A glutamate sits just where a surface loop runs into a helix, holding out its negative charge between an aspartate and another glutamate. It belongs to our target, a DUF2255 family protein from a Chloroflexota bacterium, and the binder facing it is a nanobody. All structures and binding effects here are computed, not measured, and they may be mistaken.

Target: MTERFPADIQALLAQAEEIEIVTSEHDQGPRHVTIIWPVVDDQGHVLVRSVRGTRGRWFREAVANPSVAILVDGREIPATALVATDEERVAAASRGYRSKYPPGPSVDAMLRDRVLGTTLELVPR

Starting nanobody: QVQLVESGGALVQPGGSLRLSCAASGFTSDITLARWYRQAPGKEREWVAGMLVDFKVTSYEDSVKGRFTISRDDARNTVYLQMNSLKPEDTAVYYCNVISDGNYWGQGTQVTVSS

Backbone model:
């Protein structure tokens, strides 16, 4: 049972069009910062997806080293990245992207079958 | 043509074990996500297990954790579900699901757990 972010953090992530994720290959390695799109579902799960699929460096690093951080509104928030393979979280992420972002090629790219497997849930660390 | 062929479904006693196989053929794009679903009589299909293929990261529905294991043999291009400590409530048709450049389903294999 994973904890959820505080309600104010959930609201910040739900409202932000873009956030930055901080990843590294290992805890003592170089930090890499990547702009990503967050969504928050109706149960407070924070979900992200790689538009580049499994080839995205931030995604590969987050899977190899789940100790990540969220940069939003001048704050650095520690998080753990959990791979979501279940239908519920994958579908929730897709619904979130459809509802949060304007229709168009960018959101369509986030909904393609070949990127669904790159859905991660971010939880407090 | 893309094909997913499940096998290994059988009648087993409670407490028994079974390994399901899902042979994948005809794929021209890498498989990213492999999953197993099941559908019991009169119920909706439910997700059982999933694997992010290249990273070997797995996850499971709570009722099967510790009993079921999803795995893949890259050389045979086959996805497995090892089912141990089987219970009557595991009785269902089990379906293989693969995501690559599309979302593909097998036809299912019947597992029956009964005394």

Numbering runs sequentially along each chain, without an antibody scheme. That glutamate is the target's E87, just after T85 and D86. The site also includes T54, a helical patch of F59, R60 and V63, neighboring V83, and a stretch from D113 to G117.

Every mutation is in the binder. Each mutant is built from and compared with the best design so far, which we call the reference.

## D54E+F55L+D101G

In CDR2, D54 has no steady partner, while F55 lies against the target's T54, F59, R60 and V63. In CDR3, D101 grazes the target's R114. Once all three mutations are made, the predicted interaction is strengthened, and this mutant becomes the reference.

The longer E54 hydrogen-bonds to the target's T54, which is also L55's only remaining partner. G101 makes a backbone hydrogen bond to the target's D113, perhaps helped by removing a negative charge near that aspartate. This mutant alone cannot divide the credit.

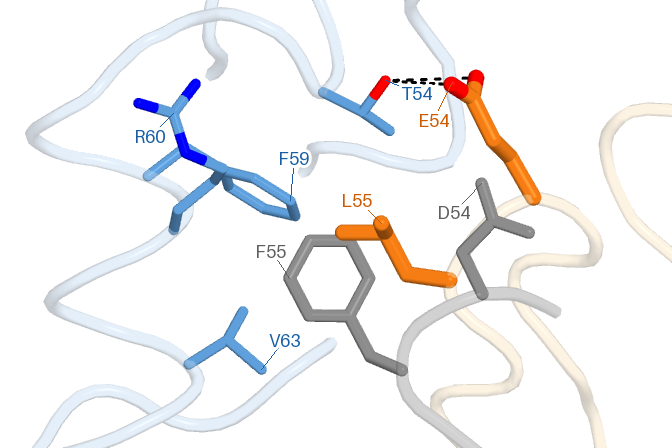
F55L and D54E near the target's T54, F59, R60 and V63, with old side chains in gray, new ones in orange and target residues in blue. Each close-up shows one of several predicted models, with close polar atoms joined by dashes; only those that persist from model to model count as bonds in the text.

## S100A

S100 in CDR3 only brushes the target's D113. With S100A, the binder is expected to grip about as tightly as the reference, which stays unchanged. Alanine finds no steady partner, so the serine hydroxyl probably contributes little.

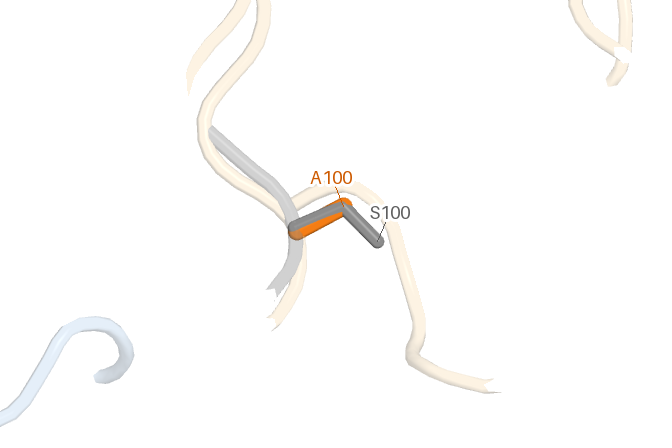
S100A, with no target residue close enough to be drawn.

## M51E+S59D+G101Y

In CDR2, M51 skims the target's T85 and S59 hydrogen-bonds to it, while G101 in CDR3 has its backbone bond to the target's D113. Under these mutations, the modelled interface becomes much weaker.

E51 still only skims T85, and Y101 loses the bond to D113. D59 gives up the hydrogen bond and gains a salt bridge with the target's R89, but also sits near the like charge of D86. Any of the three could be responsible.

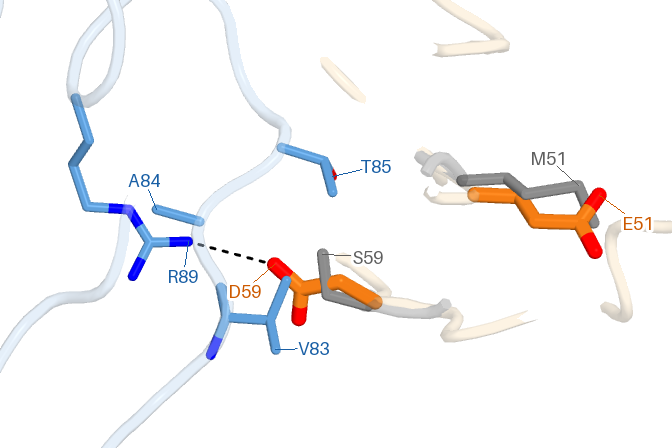
S59D and M51E beside the target's V83, A84, T85 and R89.

## M51K+V57L+G101Y

Here M51 and G101 change along with V57, a CDR2 residue resting on the target's V63 and V83. The predicted interaction is severely undermined, and the binder has no reliable placement. A new charge and two larger side chains arrive together, so we cannot single out a cause.

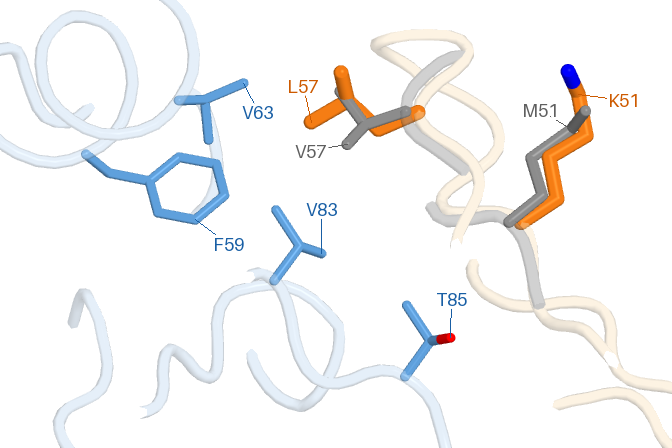
V57L and M51K with the target's F59, V63, V83 and T85.

## L55H

L55 in CDR2 leans on the target's T54. Once L55H is made, the binder is predicted to grip far more loosely than the reference. No trustworthy pose emerges, so we can only infer that a flat, polar ring fits here less well than leucine's flexible, branched chain.

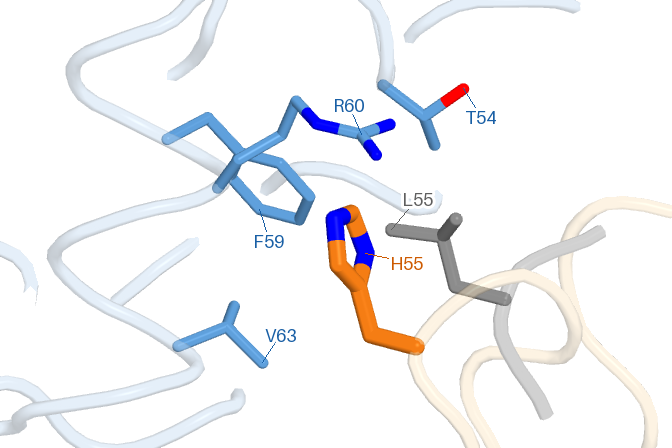
L55H near the target's T54, F59, R60 and V63.

## M51N

This time M51, with its faint contact to the target's T85, changes alone. Under M51N, the computed interface becomes much weaker.

Asparagine makes the same faint contact, while the binder's L33 and V57 lose touch with the target's L116 and V63, respectively. The contacts at position 51 don't explain the drop. Methionine may support CDR2 from within, which would fit the poor showing of the mutants carrying glutamate or lysine there.

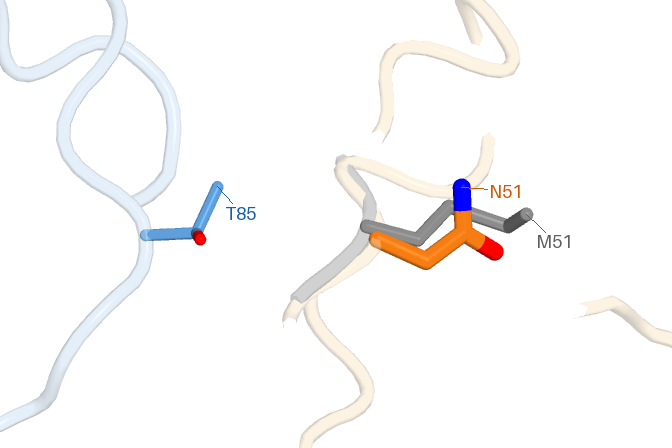
M51N beside the target's T85.

## R35Y

R35 in CDR1 hydrogen-bonds to the backbone of the target's T85 and lies along E87. With tyrosine in its place, the predicted interaction is badly undermined, and the binder's position becomes uncertain. A rigid ring probably cannot present a hydrogen-bond donor where that backbone needs it.

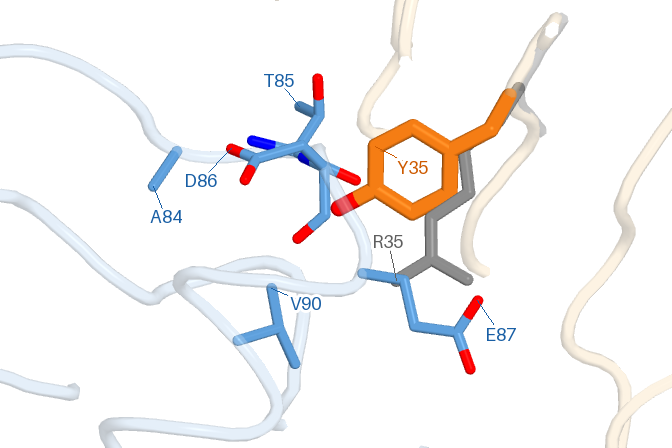
R35Y laid onto the reference pose, with the target's A84, T85, D86, E87 and V90.

## G101A

G101 in CDR3 bonds through its backbone to the target's D113. Once it gains a methyl group, the binder is expected to grip more loosely than the reference.

A101 only grazes D113, and the binder's N103 loses its hydrogen bond to the target's E87, just as in the first mutant carrying Y101. Glycine likely permits a backbone shape or close approach that side chains hinder.

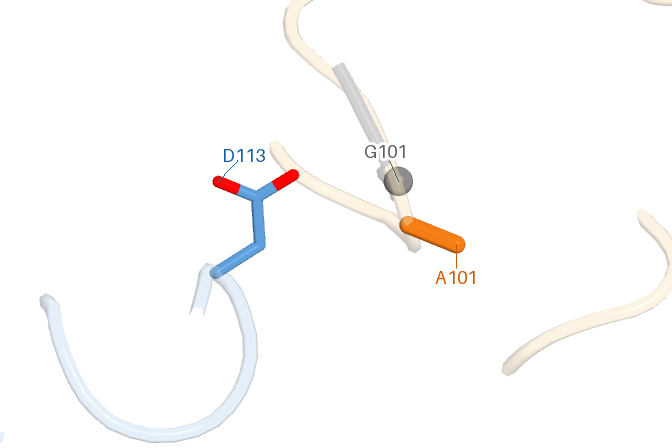
G101A next to the target's D113.

## I99L

I99 in CDR3 rests against the target's D113. Under I99L, the predicted interface becomes stronger, and this mutant is the new reference.

L99 meets the target's L116 instead. Moving the side chain's branch outward apparently gives it a hydrophobic partner in place of a charged one. That seems to outweigh losing the binder's L33 contact with L116 and its G102 backbone bond to D113.

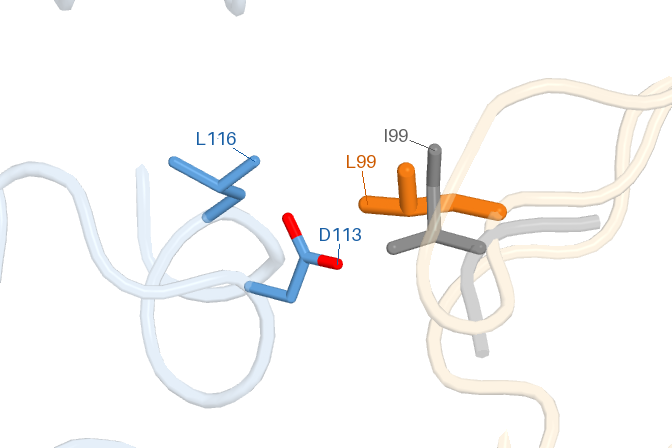
I99L with the target's D113 and L116.

## L52S

L52 in CDR2 touches the target's F59 and G117. Once L52S is made, the modelled interaction is greatly undermined. Serine makes only glancing contact with the target's T85 and G117, and the binder's V57 loses the target's V63. Small and polar, serine probably leaves leucine's space unfilled.

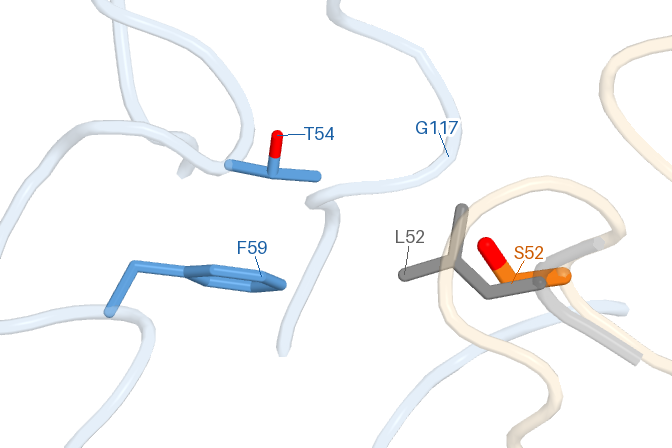
L52S near the target's T54, F59 and G117.

## R35M

In the current reference, R35 forms a salt bridge with the target's E87 as well as its bond to the T85 backbone. With R35M, the binder is predicted to grip far more loosely, and it has no dependable pose. Methionine is long and flexible but can make neither interaction, suggesting that reach alone is insufficient.

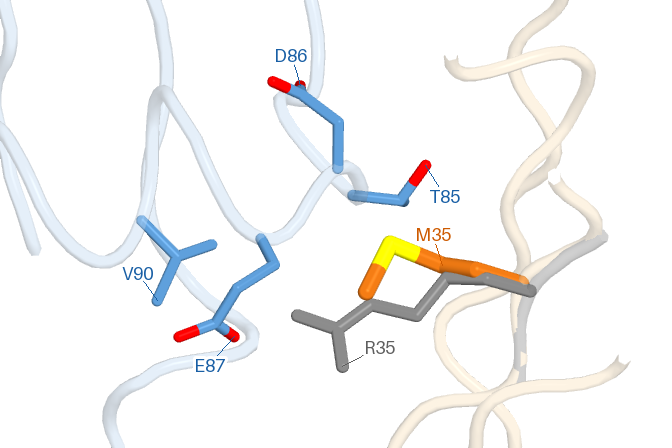
R35M laid onto the reference pose, with the target's T85, D86, E87 and V90.

## R35N

The same arginine, tied to the target's T85 and E87, now becomes a short, neutral amide. Under R35N, the computed interface is neither stronger nor weaker, and the reference keeps R35.

N35 retains the bond to the T85 backbone and adds another to that threonine. The salt bridge goes, as do the binder's hydrogen bonds from S59 to T85 and from N103 to E87. Set beside tyrosine and methionine, this suggests that a well-placed donor matters more than positive charge.

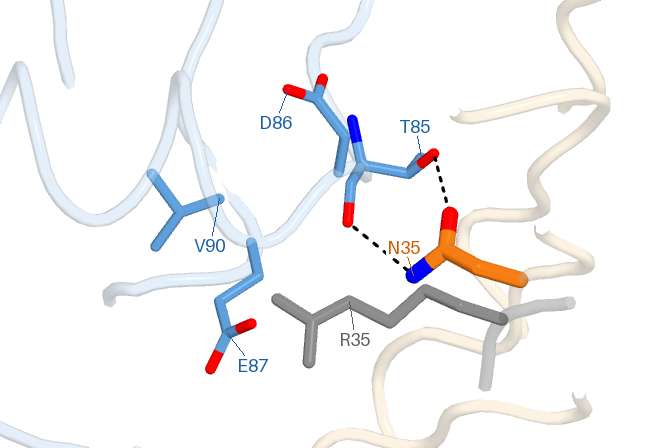
R35N with the target's T85, D86, E87 and V90.

## T32I

T32 in CDR1 lightly touches the target's D113. Once T32I is made, the predicted interaction is strengthened, and we carry this mutant forward as the reference. I32 merely brushes the target's D113 and G117, so the contacts offer little explanation. Extra hydrophobic bulk may help settle the binder's loops.

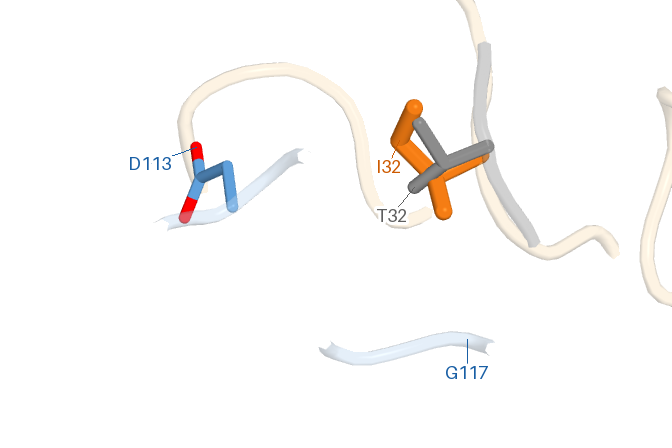
T32I near the target's D113 and G117.

## L55F

L55, which touches the target's T54, reverts to the starting phenylalanine. With L55F, the binder is expected to grip much more loosely than the reference.

The ring reaches the target's T54, F59, R60 and V63 again, but its neighbors shift: the binder's L52 loses G117, E54 no longer nestles against T54, and V57 loses V63. Phenylalanine may disturb the fit of CDR2 as a whole. Leucine is favored in this setting despite touching less of the target.

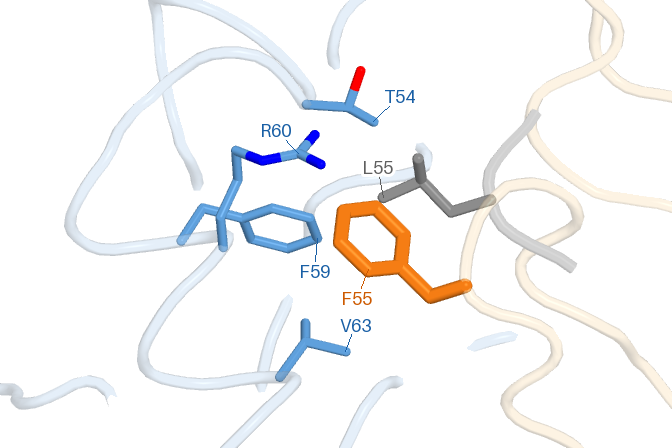
L55F against the target's T54, F59, R60 and V63.

## V57R

V57 in CDR2 sits against two target valines, V63 and V83. Under V57R, the predicted interface becomes far weaker, with no convincing placement for the binder. A long, charged side chain probably suits this hydrophobic spot poorly. Size may matter too, though the earlier V57L came with other mutations.

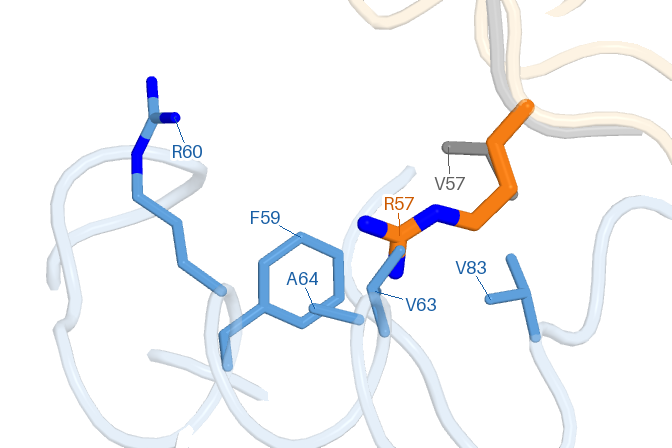
V57R laid onto the reference pose, with the target's F59, R60, V63, A64 and V83.

## L33S

L33 in CDR1 spans the target's T85 and G117. Once L33S is made, the computed interaction is sharply undermined. Serine only grazes G117, and the binder's G101 loses its bond to the target's D113. Leucine's bulk likely fills the space between these two parts of the site and helps hold CDR3 in position.

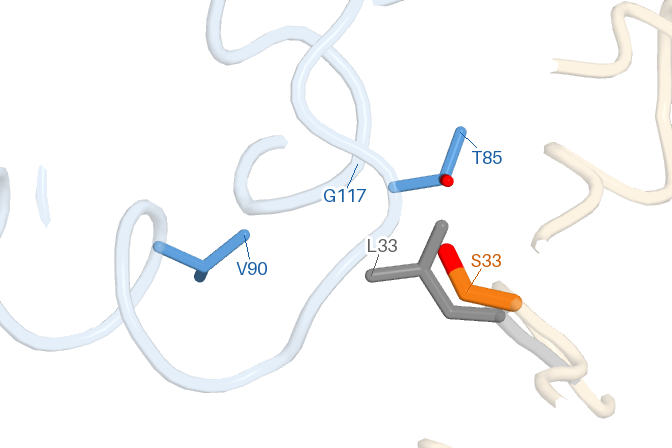
L33S with the target's T85, V90 and G117.

## L52F

L52, against the target's F59 and G117, now takes an aromatic ring. With L52F, the binder is predicted to grip far more loosely than the reference.

F52 keeps both partners and adds the target's T54 and T118, but the binder's V57 loses the target's V63, as it did with serine here. Since both a smaller and a larger residue fare poorly, this spot appears to need something close to leucine's size and shape.

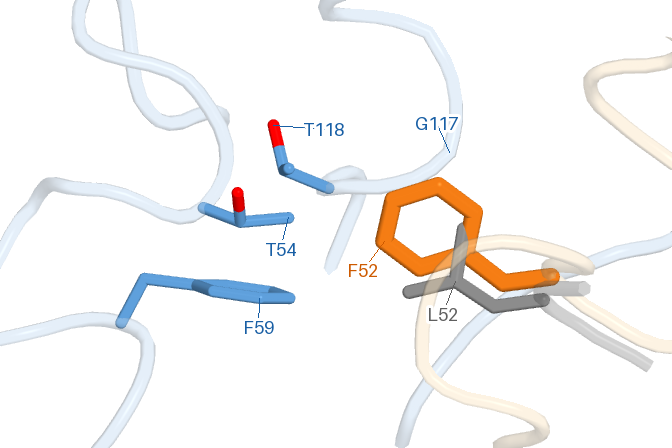
L52F among the target's T54, F59, G117 and T118.

## R35Y+L52S+L55Y

These mutations replace R35, which holds the target's T85 and E87, L52, which meets F59 and G117, and L55, which leans on T54. Together they make the predicted interface much weaker and leave the pose unresolved. R35Y and L52S each fared badly alone, so we learn nothing separate about L55Y.

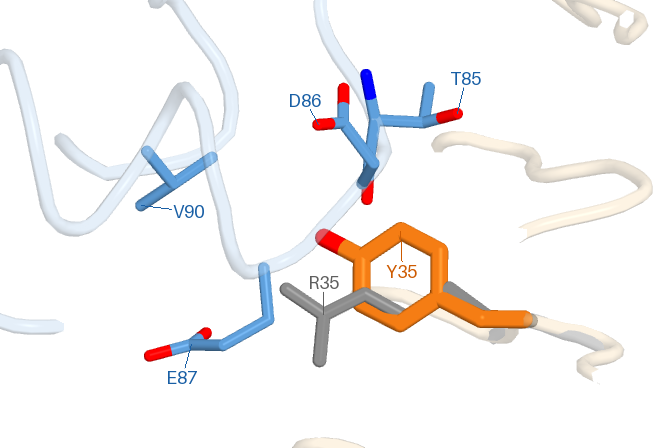
R35Y laid onto the reference pose, with the target's T85, D86, E87 and V90.

## What this target wants

The best design carries T32I+D54E+F55L+I99L+D101G. It is predicted to bind far better than the starting nanobody, with a confidently modelled interface.

Final nanobody: QVQLVESGGALVQPGGSLRLSCAASGFTSDIILARWYRQAPGKEREWVAGMLVELKVTSYEDSVKGRFTISRDDARNTVYLQMNSLKPEDTAVYYCNVLSGGNYWGQGTQVTVSS

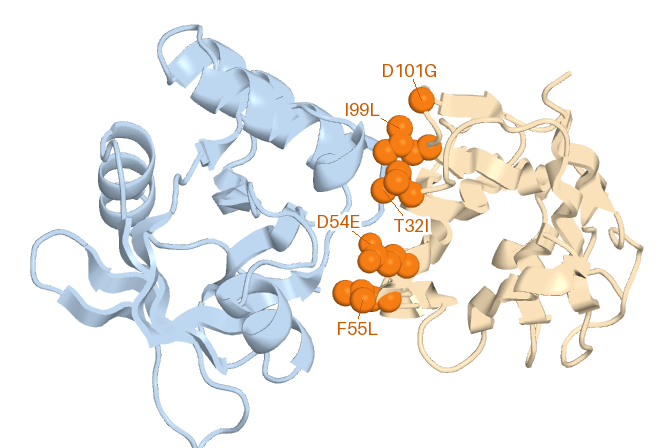
The final complex, with the target in pale blue, the binder in pale orange and side chains that differ from the start as orange spheres.

Around the target's T85 and E87, the predictions favor hydrogen bonding. Binder position 35 needs a donor that reaches the T85 backbone, with arginine or asparagine serving about equally. The binder's S59, Y37 and N103 add further bonds along this stretch, and E54 bonds to the target's T54, although these were never tested individually.

Elsewhere, the predictions favor aliphatic side chains of moderate size. The binder's L33 covers T85 and G117, L52 meets F59 and G117, L55 touches T54, V57 rests on V63 and V83, and L99 reaches L116. Glycine at binder position 101 allows a backbone bond to the target's D113. I32 and M51 are also preferred despite little direct contact.

The predictions argue against serine at binder positions 33 and 52, rings at 35, 52 and 55, methionine at 35, polar replacements for M51, arginine at 57 and even a methyl group at 101. On this surface, they favor a side chain that fits alongside its neighbors over one that simply touches more of the target.